Engineer: The site on this Citrobacter LysR family transcriptional regulator mixes greasy helical surface with polar side chains and a loop rich in serine and threonine. How does an antibody Fv cover the hydrophobic parts while satisfying the polar ones?

Target: MNISINNILVFAAVMNTGGIVSASYYMNCSPSAVSLSLKKFCTCFPEKLFSREGRCLIPTEEAQLLYNDISPAIRNLLYAMTSSTDISSTAVEQIS

Starting Fv: VH: EVQLVESGGGLVQPGGSLRLSCAASGYTFTSHHINWVRQAPGKGLEWVGWILPGTGVTTYAADFKRRFTFSLDTSKSTAYLQMNSLRAEDTAVYYCAKALLLKFGFPSGFDVWGQGTLVTVSS VL: DIQMTQSPSSLSASVGDRVTITCSASQDIYYDLNWYQQKPGKAPKVLIYFARNLFSGVPSRFSGSGSGTDFTLTISSLQPEDFATYYCQQDFGNIPTFGQGTKVEIK

Predicted structure:
Amino acid sequence: MNISINNILVFAAVMNTGGIVSASYYMNCSPSAVSLSLKKFCTCFPEKLFSREGRCLIPTEEAQLLYNDISPAIRNLLYAMTSSTDISSTAVEQIS
Amino acid sequence: EVQLVESGGGLVQPGGSLRLSCAASGYTFTSHHINWVRQAPGKGLEWVGWILPGTGVTTYAADFKRRFTFSLDTSKSTAYLQMNSLRAEDTAVYYCAKALLLKFGFPSGFDVWGQGTLVTVSS
Amino acid sequence: DIQMTQSPSSLSASVGDRVTITCSASQDIYYDLNWYQQKPGKAPKVLIYFARNLFSGVPSRFSGSGSGTDFTLTISSLQPEDFATYYCQQDFGNIPTFGQGTKVEIK
Repeated sequence: MNISINNILVFAAVMNTGGIVSASYYMNCSPSAVSLSLKKFCTCFPEKLFSREGRCLIPTEEAQLLYNDISPAIRNLLYAMTSSTDISSTAVEQIS
Repeated sequence: EVQLVESGGGLVQPGGSLRLSCAASGYTFTSHHINWVRQAPGKGLEWVGWILPGTGVTTYAADFKRRFTFSLDTSKSTAYLQMNSLRAEDTAVYYCAKALLLKFGFPSGFDVWGQGTLVTVSS
Repeated sequence: DIQMTQSPSSLSASVGDRVTITCSASQDIYYDLNWYQQKPGKAPKVLIYFARNLFSGVPSRFSGSGSGTDFTLTISSLQPEDFATYYCQQDFGNIPTFGQGTKVEIK
């Protein structure tokens, strides 16, 4: 299974923030770029990771299980690989 | 300014029900987990659960899973905690708190808390 | 669930003292630990997130350190306004858990 790190981060951002538009903010890219990366991520798994209810993209149980397995590893890689300044930059966004 | 305001606390008899509200303002309601935390008189902090308003996905601590239910009114930026079959041990101040988001939206500490609302379960 | 154990349960110190509070996890939680301060009758407030990051507006006399299972909150020079109860909290697991708290009393 070949999955890019960017596709994994986009999946995590969608799960963390509840949607494609919100994830695009925290990924600092367009919503269409998020949507494309999420589609690429989902093709790597036989299970359906999202369903649609109207306009909403709803995570399946399989997506939640996958997220629970990978999110702690990603968080700690970010801490290990970035300065604390890079981590803290998200705190400023909470004021707006 | 970012604010969370709890309401709906009060006196209730054992076996009764109560619904708490958490009204949020000053930030993107749908993108941040709302956490419920309680504190019994003279005791420490106990996490009850969270809801992510953008997806409606919830997680509950095991002790509350059967009696407590989260819900939302996104048009009012409000989260609710429905408590059923209340017991004396549920007497506590109930807080709602929003998660701080790190890079890629990862939740971390609870950076904004409401003032709390007191629930008293007594005969 | 991941158990968080704080030490000590309470302490008394004088203004200007260096205060150290420890928090131990029942399993490796890497850096996923936060610290809160709670004054009587008030909601908790975050001091430190992700083990060592000082939250905006928190005085620099507060610092966090550690990783894995053992973490420390340090107050380098205790001030009268630091009388409070301090809690650690992990968010490595799916279920966040708090330590039992450490009450800091000013002599």

Analyst: Every structure and binding effect here is a model prediction, not an experimental finding. H: and L: mark the binder's heavy and light chains, each numbered sequentially; unprefixed residues are the target's. The template is the best design so far.

Engineer: H:F106, in CDR-H3, lies against A12, N16, S71, I74, R75 and L78. Evaluate the effect of H:F106->S on affinity.

Analyst: Predicted affinity decreases sharply, and no reliable pose emerges. Serine is probably too small and polar to replace a ring bridging two helices.

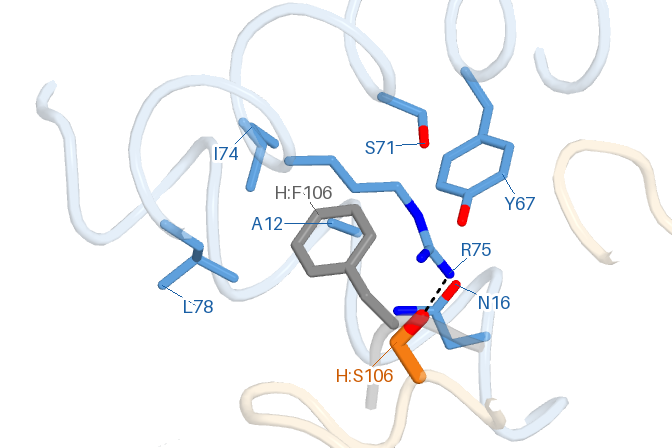
H:F106->S near A12, N16, I74 and R75, with the old side chain gray, the new one orange and target residues blue. Each close-up shows one of several predicted models, with close polar atoms joined by dashes; some don't hold up in repeat predictions, and the text doesn't count them.

Engineer: L:Y31, in CDR-L1, rests on Y79 and makes a backbone hydrogen bond to N76. Does L:Y31->S strengthen the hold?

Analyst: No, predicted binding gets weaker. Serine finds no lasting contact, and the pose shifts, bringing CDR-H3 onto Y79. That apparently fails to replace the tyrosine's packing.

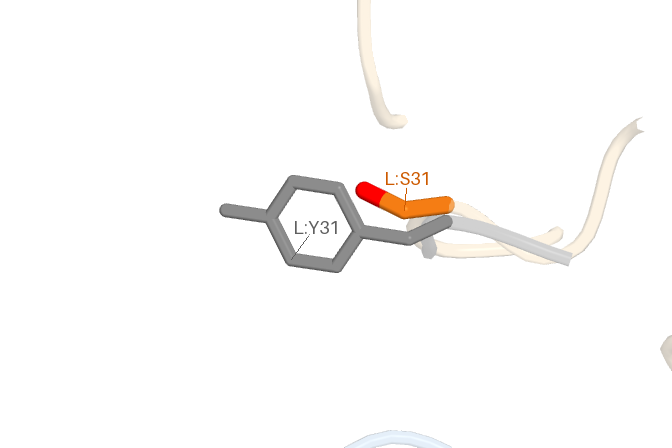
L:Y31->S, with the old binder overlaid on the new pose and no target residue close enough to draw.

Engineer: H:L102, in CDR-H3, grazes Y26, I87 and T90. Claim: H:L102->F and the template bind about equally. True or false?

Analyst: True, as modelled. Phenylalanine only brushes Y26, so its extra bulk seems to go unused.

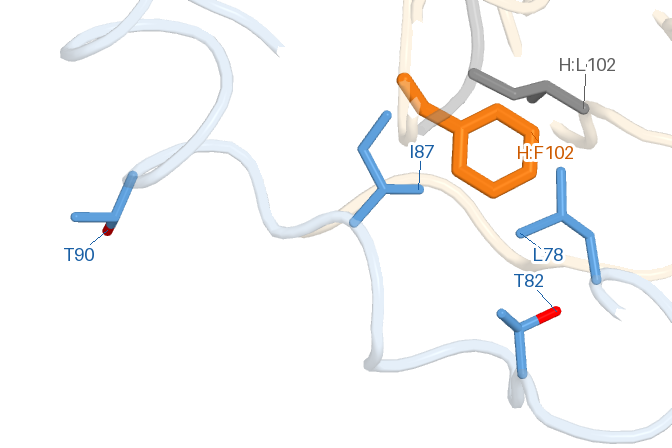
H:L102->F amid L78, T82, I87 and T90.

Engineer: H:V57, in CDR-H2, sits on P59. I'm deciding whether to order H:V57->W. Better or worse?

Analyst: Neither; predicted binding is about the same. Tryptophan hydrogen-bonds to the P59 backbone and covers P59, T60, E61 and Q64. But the pose shifts and H:L52 leaves T17 and G18, perhaps cancelling the gain.

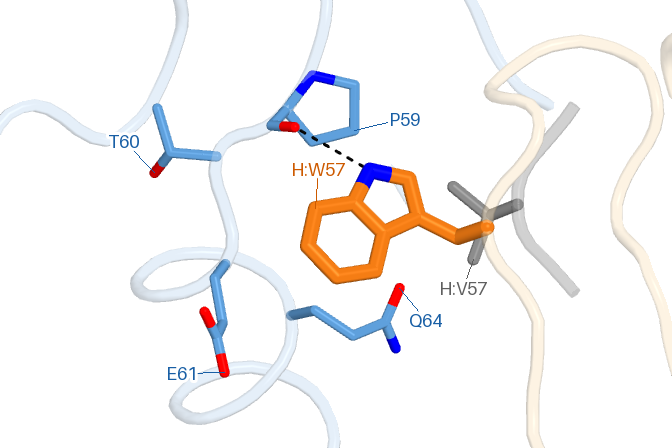
H:V57->W beside P59, T60, E61 and Q64.

Engineer: Framework residue L:Y49 skims I87, S88 and A91. Describe what L:Y49->N does to affinity.

Analyst: Predicted affinity holds steady. Asparagine keeps no regular contact, suggesting the ring contributes little in this template.

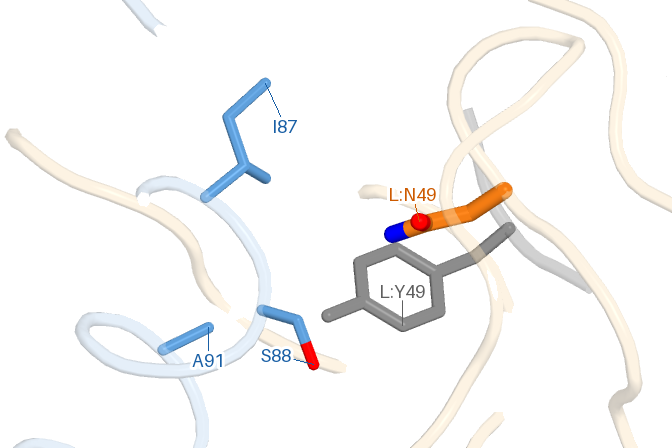
L:Y49->N near I87, S88 and A91.

Engineer: H:G105, in CDR-H3, lightly touches N16, T17 and Y26. Does H:G105->V sacrifice binding strength?

Analyst: Yes, heavily in the prediction, which yields no trustworthy pose. The loop may need glycine's small size or backbone freedom here.

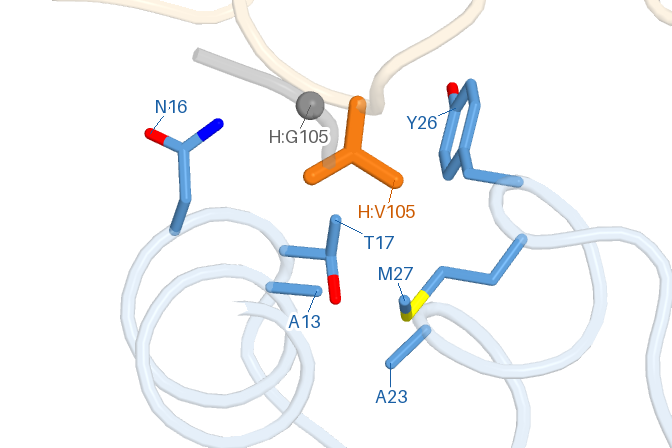
H:G105->V among N16, T17, Y26 and M27.

Engineer: H:T55, in CDR-H2, contacts G18 and P59. Evaluate H:T55->S.

Analyst: Predicted affinity increases, making this the template. Serine keeps P59, while L:Y49 gains S88 and L:D91 gains a backbone hydrogen bond to R75. Losing a methyl may let the Fv settle differently, but the local contacts don't explain the improvement.

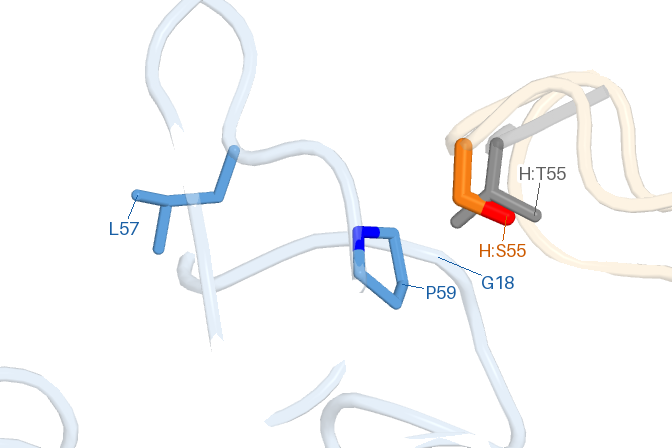
H:T55->S beside G18, L57 and P59.

Engineer: In this template L:Y31 leans on Y79. Does L:Y31->N strengthen binding?

Analyst: No, predicted binding gets much weaker. Asparagine hydrogen-bonds to N76, but the pose moves, and contacts with P59, S88 and N68 disappear elsewhere. The polar bond seems a poor trade for aromatic packing.

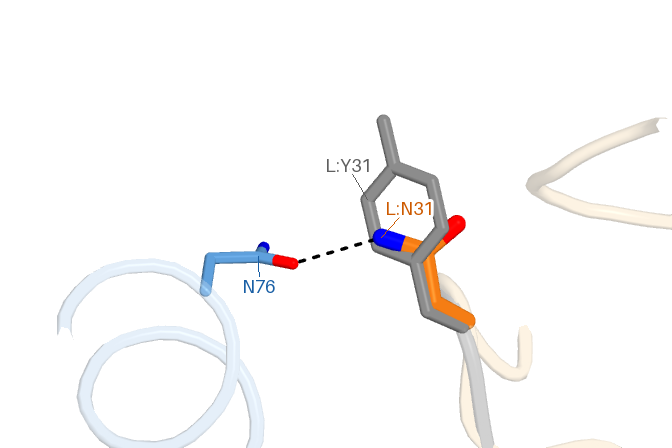
L:Y31->N near N76, with the old binder overlaid on the new pose.

Engineer: Claim: L:Y31->K, replacing that same ring against Y79, binds about as well as the template. True or false?

Analyst: False; the variant is predicted to bind worse. Lysine settles on nothing, the pose shifts, and H:K103 loses I87. A long, flexible chain apparently cannot stand in for a flat ring.

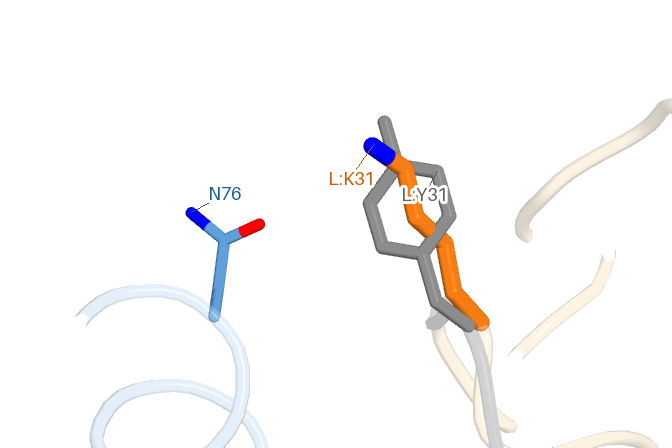
L:Y31->K near N76, with the old binder superimposed on the new pose.

Engineer: H:K103, in CDR-H3, touches D86 and I87 and hydrogen-bonds to both backbones. Should I order H:K103->P?

Analyst: Predicted binding improves, so it becomes the template. Proline gives up those bonds and nestles against L78 and I87, while H:F106 gains Y67 and L78, though some contacts elsewhere lapse. Its nonpolar ring probably suits this greasy patch and may stiffen the loop.

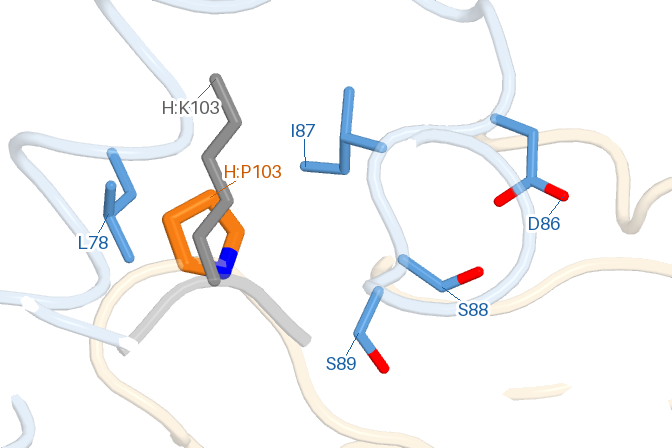
H:K103->P beside L78, D86 and I87.

Engineer: With proline in place, L:Y31 still meets Y79. Describe the effect of L:Y31->N now.

Analyst: Predicted affinity falls. Asparagine does touch Y79 this time, but CDR-H3 loses contacts with I87, L78 and Y67. Merely reaching Y79 seems insufficient; the larger ring may help seat the whole Fv.

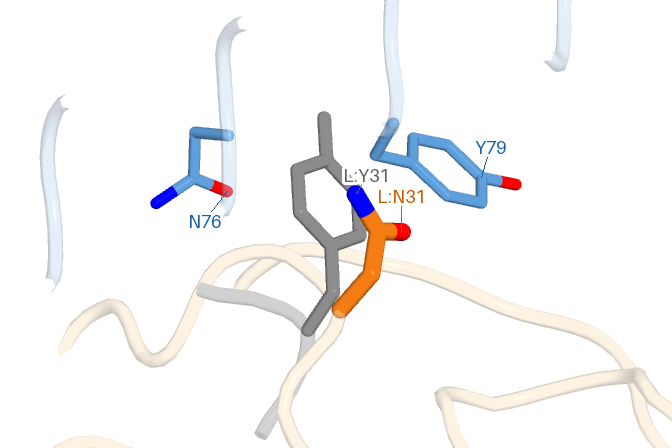
L:Y31->N beside N76 and Y79.

Engineer: H:F106 spans A12, N16, Y67, S71, I74, R75 and L78, while L:N94, in CDR-L3, just brushes N68. Does H:F106->T/L:N94->P sacrifice strength?

Analyst: Yes, predicted strength drops steeply. Threonine retains only R75 and L78, proline has no stable contact, and the pose shifts. Losing the phenylalanine is the likely cause, given the serine variant, but neither change is isolated here.

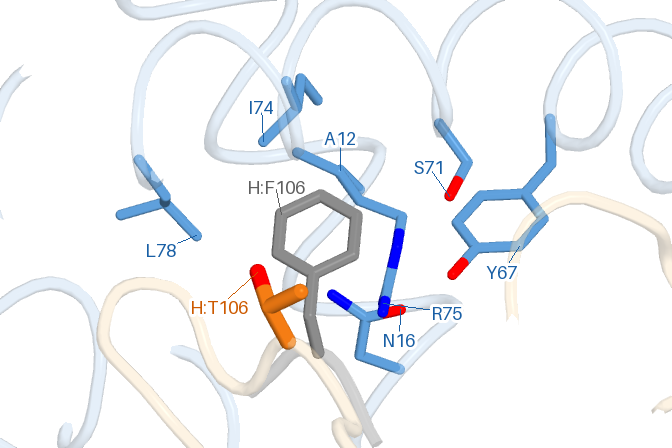
H:F106->T near A12, N16, Y67, R75 and L78.

Engineer: L:A51, in CDR-L2, scarcely reaches Y79. Evaluate L:A51->V.

Analyst: There is no discernible effect on predicted affinity. Valine does pack against Y79, but perhaps adds little where other binder residues already cover it.

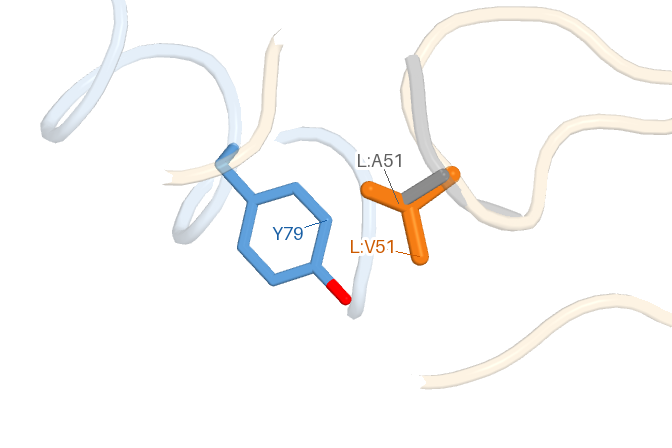
L:A51->V next to Y79.

Engineer: H:L102 now rests on I87, and L:Y30, in CDR-L1, on N76. Does H:L102->M/L:Y30->H strengthen the hold?

Analyst: Yes, predicted binding strengthens, and both changes enter the template. Methionine reaches L78 as well as I87, while H:F104 and H:F106 release L78. Histidine stays against N76 and adds a hydrogen bond. A flexible nonpolar chain and a polar ring plausibly suit these respective partners, but the credit cannot be divided.

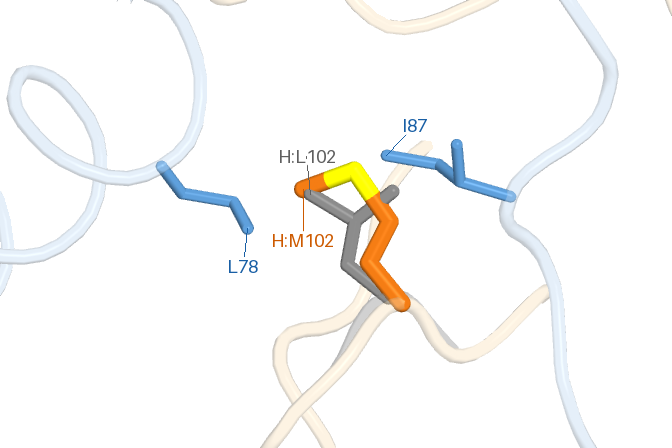
H:L102->M against L78 and I87.

Engineer: H:L101, in CDR-H3, lies on Y26 and shares a backbone hydrogen bond with S89. Claim: H:L101->F binds about as well as the template. True or false?

Analyst: False; it is predicted to bind far worse. Phenylalanine holds no steady contact, the pose shifts, and CDR-H2 loses contacts with G18 and P59. The ring may not fit where leucine does.

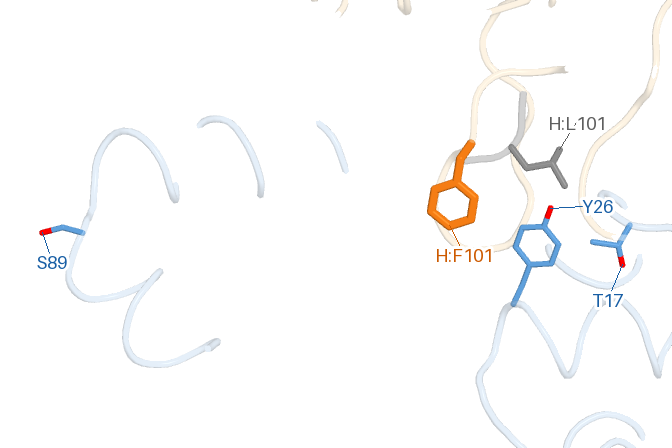
H:L101->F near T17, Y26 and S89.

Engineer: H:L101->G removes the side chain facing Y26 altogether. Is that better or worse to order?

Analyst: Much worse, by prediction. Glycine makes no lasting contact, and the displaced Fv loses those same CDR-H2 contacts despite gaining others at Y79 and P72. With both larger and smaller residues faring badly, leucine's shape probably matters.

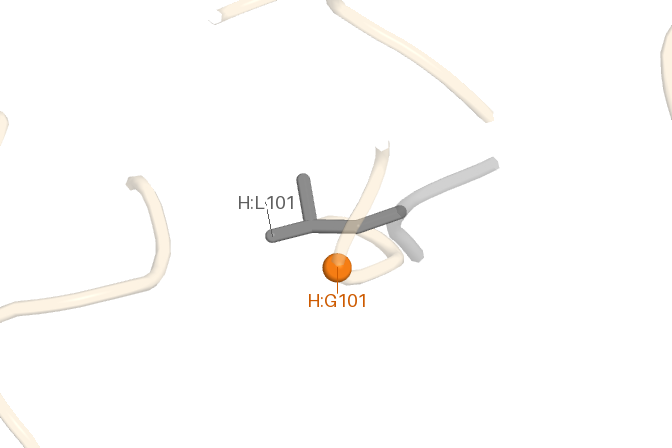
H:L101->G, with the old binder overlaid on the new pose and no target residue near enough to show.

Engineer: H:G105 still only grazes N16, T17 and Y26. Describe the effect of H:G105->R.

Analyst: Predicted affinity falls sharply, without a dependable pose. As with valine, I infer that the loop lacks room for a side chain or needs glycine's flexibility.

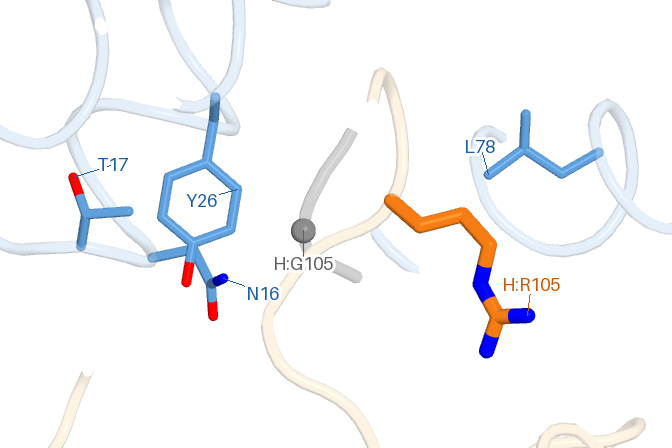
H:G105->R among N16, T17, Y26 and L78.

Engineer: Which design comes out best overall?

Analyst: The one carrying H:T55->S/H:L102->M/H:K103->P/L:Y30->H. It is predicted to bind far better than the start, with a confidently modelled interface.

Final Fv: VH: EVQLVESGGGLVQPGGSLRLSCAASGYTFTSHHINWVRQAPGKGLEWVGWILPGSGVTTYAADFKRRFTFSLDTSKSTAYLQMNSLRAEDTAVYYCAKALLMPFGFPSGFDVWGQGTLVTVSS VL: DIQMTQSPSSLSASVGDRVTITCSASQDIHYDLNWYQQKPGKAPKVLIYFARNLFSGVPSRFSGSGSGTDFTLTISSLQPEDFATYYCQQDFGNIPTFGQGTKVEIK

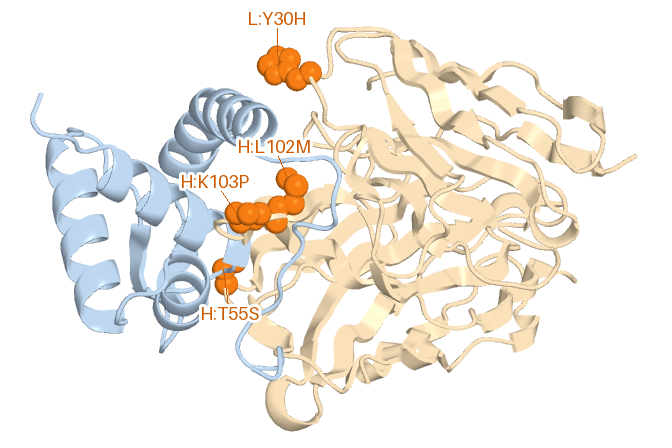
The final complex, with the target pale blue, the binder pale orange and side chains that differ from the start as orange spheres.

Engineer: So what does this target want from a binder?

Analyst: The predictions favor a largely hydrophobic CDR-H3: phenylalanine at H:106 between the helices, glycine at H:105, leucine at H:101 against Y26, and proline at H:103 on L78 and I87. H:F104 covers L9 and M27, though no variant tests it.

Around that core, they favor tyrosine at L:31 against Y79, serine at H:55 beside G18, and, as a pair, methionine at H:102 with histidine at L:30. L:D32 keeps an untested salt bridge to R75. In the final model, L:Y49 and CDR-L2 also hydrogen-bond along the loop from T82 to S88, so the earlier tolerance at L:49 may no longer hold.

They disfavor small polar residues at H:106, side chains at H:105, resizing H:L101 and trading the L:Y31 ring for serine, asparagine or lysine. Extra bulk at H:57 or L:51 adds contacts without improving predicted binding.